The target was [ribosomal protein bS18]-alanine N-acetyltransferase from Shewanellaceae.

Target sequence: MKIEALGQHDAPNMAFIESEAHSHPMSEGALADCFGPLYRCSGLYRDDVLLGFAIVQQIVDEATLFDICVLPSAQGKGLGKLLLEQVIADAQNHGAQVLMLEVRASNMAAIGLYQRLGFTEIGRRKGYYPTIDGREDAVLMDLRLDTAD

Starting minibinder: EDYPRRKATPAHTARLKEQLRFHQAEYADIRRRIARLERQGGGRRTAEYEDLKQREFFAIGIMAHINAWLNV

None of these binders was made or assayed; all structures and outcomes were computed.

The first candidate carried Q54M in the binder's second helix, where Q54 had hydrogen-bonded to target P25 and S27 and rested against M26. The binder bearing Q54M was predicted to fall far short of the starting design, which remained the incumbent. No reliable bound arrangement emerged, plausibly because methionine could not replace the amide's hydrogen bonds to the target backbone.

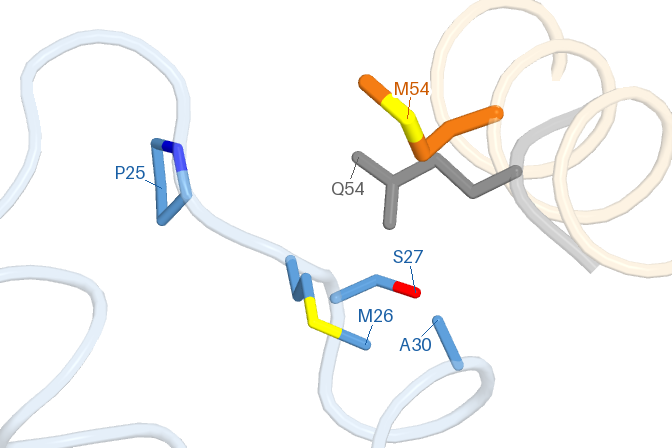
Q54M is shown near target P25, M26, S27 and A30, with the old side chain gray, the new one orange and target residues blue. Throughout, dashed lines are the polar contacts of just the one model drawn; some don't hold up in repeat predictions, and the text doesn't count them.

W69N, near the end of helix 2, replaced a tryptophan that had lain across target I59, V60, D61 and E62. With this replacement, the binder was expected to bind much less strongly. It could not be placed with confidence, suggesting that a small polar residue was no substitute for the broad indole ring.

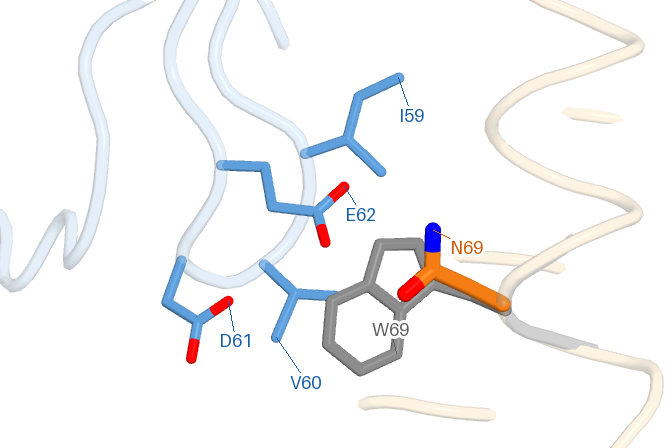
W69N is overlaid on the incumbent's pose beside target I59, V60, D61 and E62.

H12E changed a helix 1 histidine that had leaned on target V60. Predicted affinity went up, and this candidate became the incumbent. E12 only grazed V60, while binder Q19 lost target P37 and binder I62 lost target L38 and Q57, so the contacts did not explain the gain.

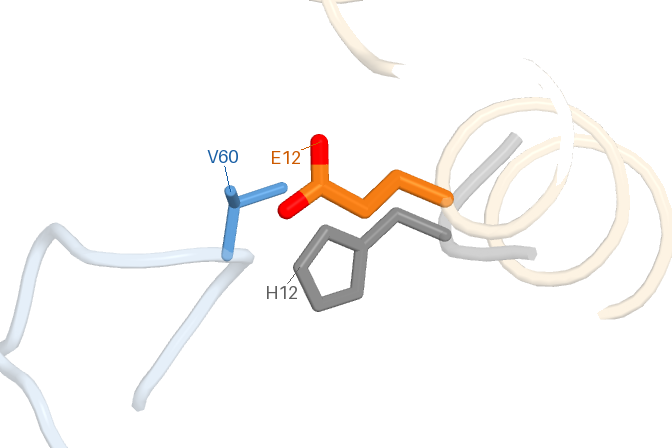
H12E is shown beside target V60.

R5A and R55W were introduced together. R5, in the binder's opening loop, had formed a salt bridge with target E62; R55, in helix 2, had formed one with target D33 and covered G29 and A30. This variant was by far the weaker predicted binder and had no dependable pose. Removing both charge pairs was a likely cause, though neither replacement could be blamed individually.

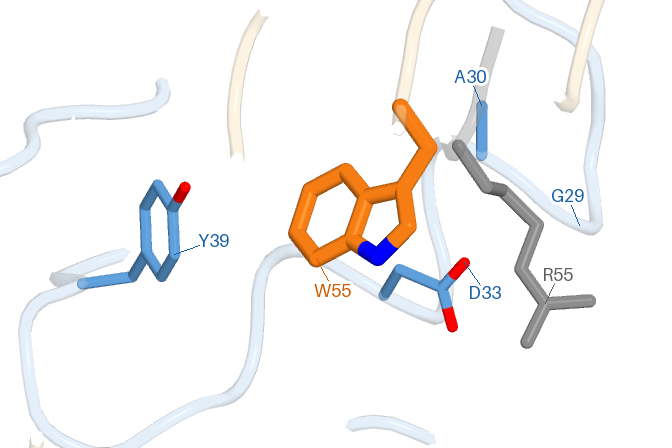
R55W is shown with target G29, A30, D33 and Y39.

L16I altered a helix 1 leucine in contact with target V60. The binder bearing it performed like the incumbent in the predictions and was not kept. The pose shifted: I16 met target I59, and helix 1 gained contacts with target F35 and P37 as helix 2 lost some with A30 and D33. These changes may have cancelled out.

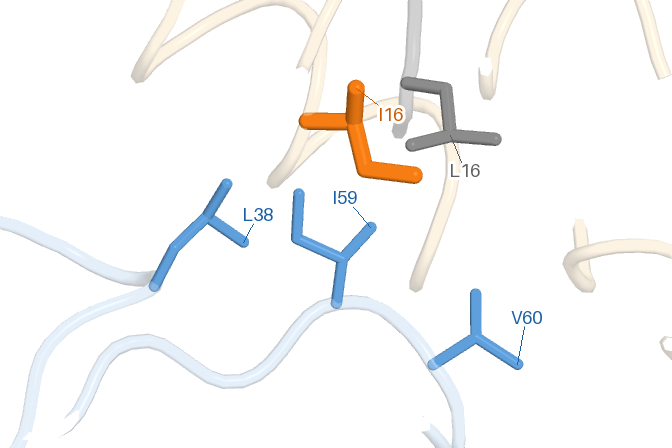
L16I appears with target L38, I59 and V60.

E12D shortened the helix 1 glutamate that had brushed target V60. So edited, the binder was expected to bind about as strongly, and E12 stayed. D12 settled against V60, and the contacts lost with H12E returned. Those contacts apparently mattered little, and either acid served at this position.

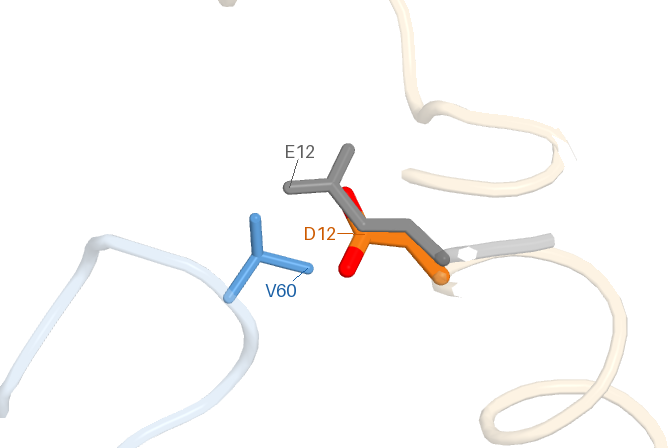
E12D is drawn next to target V60.

The next candidate combined Y3F in the opening loop with F58Y in helix 2. Y3 had touched target V98, and F58 had nestled among target M26, A30 and F66. Predicted affinity went down. F3 lay against target R144, while Y58 kept the same neighbours. A hydroxyl may have suited that nonpolar patch poorly, but its effect could not be separated from that of Y3F.

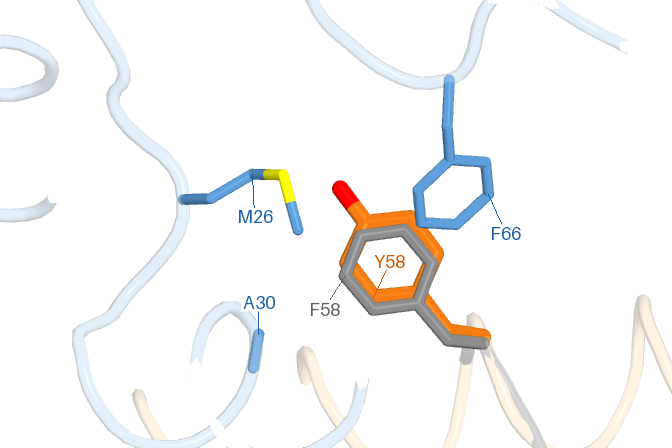
F58Y is shown among target M26, A30 and F66.

The I62E variant changed a helix 2 isoleucine that had rested on target Y39. It was modelled as much the weaker binder. No trustworthy pose was found, perhaps because burying a carboxylate where a hydrocarbon had sat meant stripping away its water without compensation.

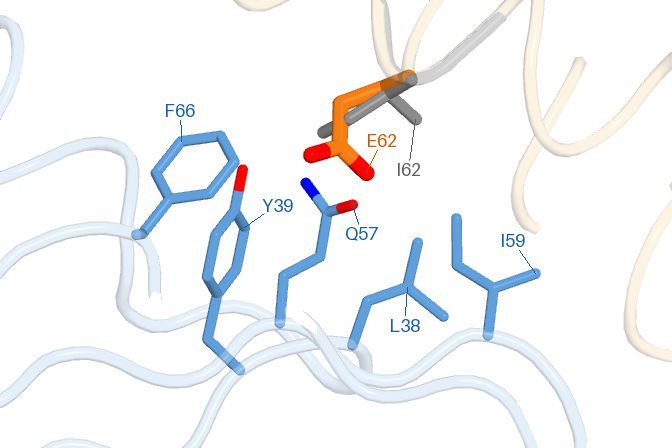
I62E is overlaid on the incumbent's pose near target L38, Y39, Q57, I59 and F66.

Q54A trimmed the helix 2 glutamine that had bonded to the backbone of target P25 and S27 and touched M26. The binder bearing it underperformed the incumbent by a wide predicted margin. A54 made no lasting contact, and binder R55 lost target G29. Since both methionine and alanine fared badly, the amide's hydrogen bonds seemed more important than bulk alone.

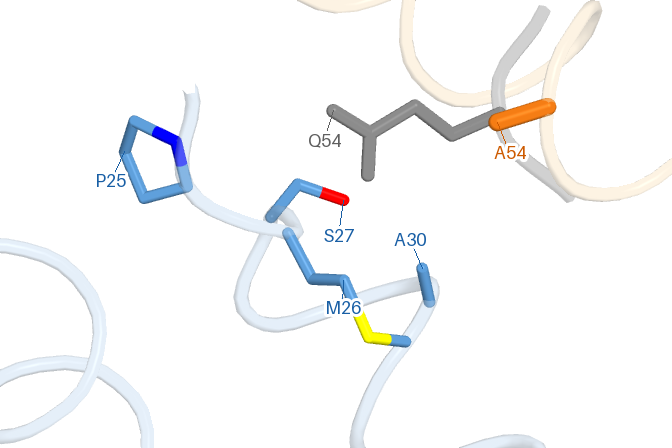
Q54A appears beside target P25, M26, S27 and A30.

D51L replaced a helix 2 aspartate that had hydrogen-bonded to target S27 and the backbone of G29 and A30. With leucine there, the binder was expected to hold the target far less tightly. Its placement was uncertain; a bulkier, nonpolar side chain probably left those polar groups without a partner.

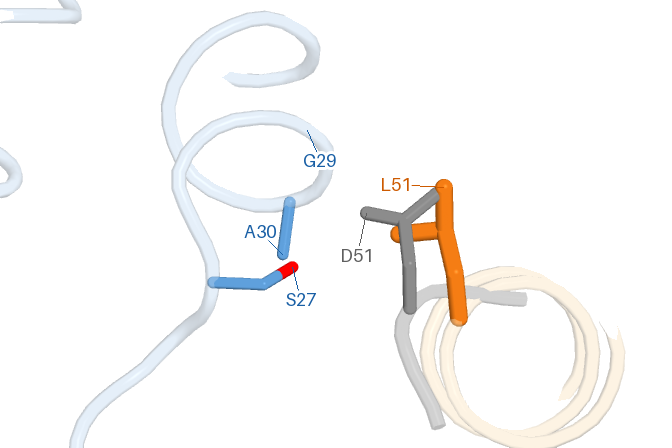
D51L is shown with target S27, G29 and A30.

D51S put serine in place of the same aspartate, the partner of target S27, G29 and A30. Predicted affinity rose, and D51S joined H12E in the incumbent. S51 kept only the hydrogen bond to S27, while binder R5 gained packing against target E62. Taken with the leucine result, this suggested that the site suited a small hydrogen-bonding group and needed no charge.

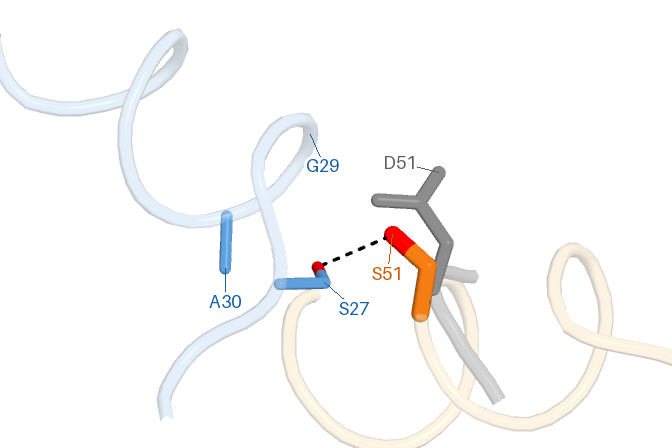
D51S is shown with target S27, G29 and A30.

The I60Q variant changed a helix 2 residue with no persistent target contact. It was computed to be neither stronger nor weaker, and I60 was retained. Q60 also stayed clear of the target, which probably explained the tolerance.

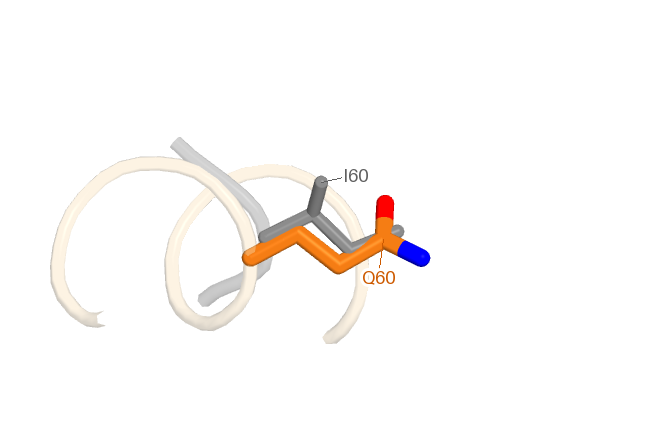
I60Q is shown with no target residue near enough to draw.

H65Q replaced a helix 2 histidine that had pressed against target I59 and hydrogen-bonded to E62. The binder bearing it was predicted to underperform the incumbent. Q65 still touched I59 but lacked the hydrogen bond; binder R5 also lost its packing against target E62, as did binder E12 against target V60. The flexible amide may have reproduced the ring's geometry poorly.

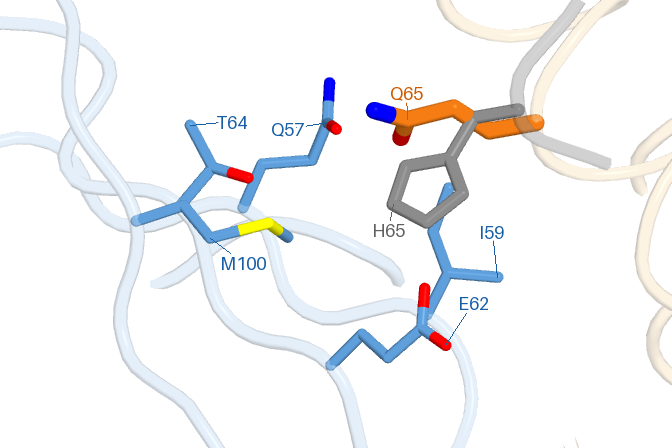
H65Q appears with target Q57, I59, E62, T64 and M100.

H65Y put tyrosine at that same contact with target I59 and E62. After this replacement, binding was expected to be much weaker. Y65 kept both interactions, but packing was lost between binder R5 and target E62, and between binder W69 and target D61. A hydrogen bond alone was apparently insufficient, and histidine's compact ring may have fitted its surroundings better.

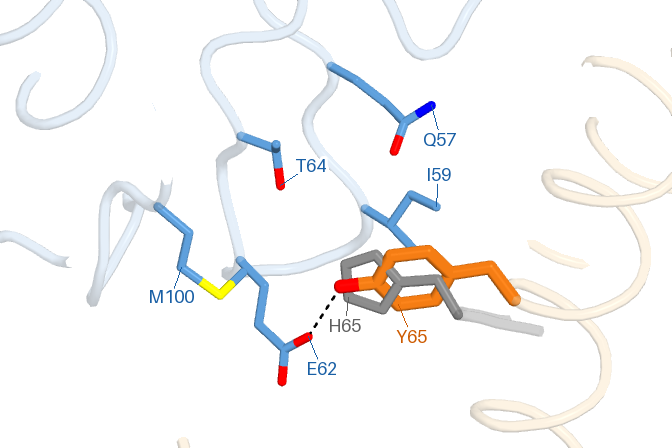
H65Y appears with target Q57, I59, E62, T64 and M100.

F58W enlarged the helix 2 ring that had sat among target M26, A30 and F66. Predicted affinity dropped sharply. W58 kept those neighbours and reached target C34, while binder H23 met target L38. The added contacts did not explain the loss, though the patch may have been sized for phenylalanine, consistent with the candidate containing F58Y.

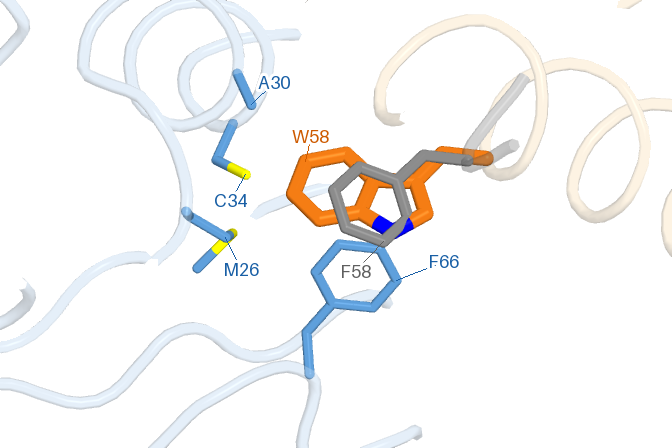
F58W is drawn among target M26, A30, C34 and F66.

Y3H and L16F were built into the incumbent together, where Y3 in the opening loop had touched target R144 and L16 in helix 1 had touched target V60. The result was a far weaker predicted binder with no convincing bound arrangement. Lost packing at position 3 or crowding at position 16 could have been responsible.

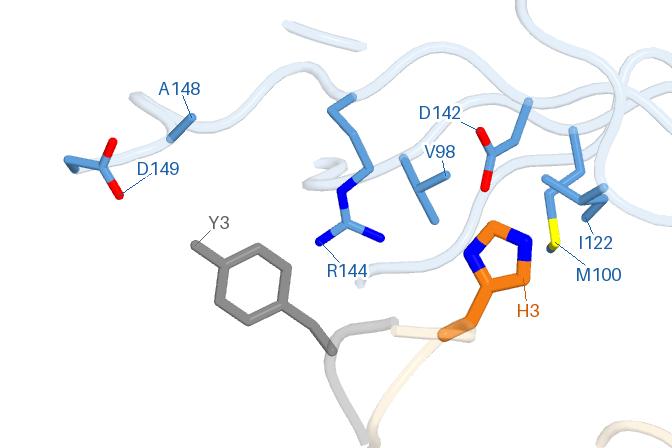
Y3H is overlaid on the incumbent's pose near target residues including V98, D142 and R144.

I62F put an aromatic ring at the helix 2 position that had contacted target Y39. The binder bearing it trailed the incumbent badly in the predictions. F62 touched target L38, Y39, Q57 and I59, so contact was not lacking. Together with I62E, this suggested a need for both nonpolar character and modest size.

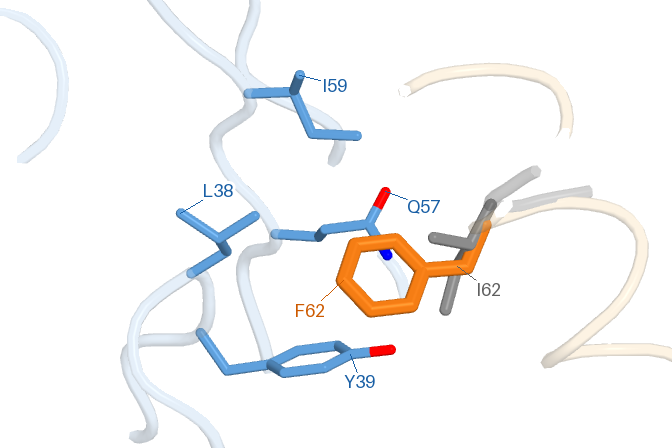
I62F is shown with target L38, Y39, Q57 and I59.

E1S at the binder's N terminus was paired with E26R in helix 1; neither glutamate had made a stable target contact. With both replacements, the binder was expected to bind more strongly, and it became the incumbent. S1 only skimmed target D142, whereas R26 lay against target D33, forming a salt bridge and a hydrogen bond to its backbone. Binder Q19 and I66 gained contacts with target P37 and L38, respectively, and binder W69 bonded to the backbone of target I59, although binder R5 lost its packing against target E62. The new charge pair was a plausible cause, but E26R was never tried alone.

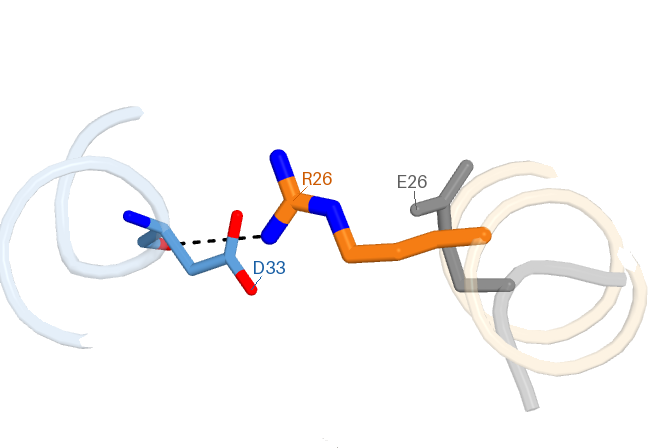
E26R is shown beside target D33.

That candidate was the best overall, carrying E1S, H12E, E26R and D51S. It was predicted to bind far better than the start, with a confidently modelled interface.

Final sequence: SDYPRRKATPAETARLKEQLRFHQARYADIRRRIARLERQGGGRRTAEYESLKQREFFAIGIMAHINAWLNV

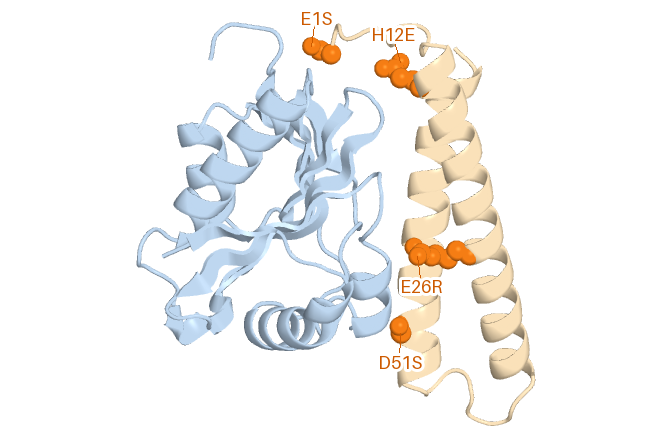
The final complex is shown with the target pale blue, the binder pale orange and side chains differing from the start as orange spheres.

The predictions favored an interface carried by binder helix 2. At one end, it needed polar partners for the target loop around S27: glutamine at 54 and a small hydrogen-bonding residue at 51, preferably serine. Further along, the preferred binder residues were F58 against target M26, A30 and F66; I62 against target L38, Y39 and Q57; H65 against target I59 and E62; and W69 across target I59 through E62.

Around that core, the best design had an acid at 12 and paired binder R5 with target E62, binder R6 with target D61, and binder R26 and R55 with target D33, though no salt bridge was tested in isolation. The predictions disfavored nonpolar residues at 51 and 54, an acid at 62, amides at 65 and 69, and larger rings at 58, 62 and 65, even where those rings touched more of the target.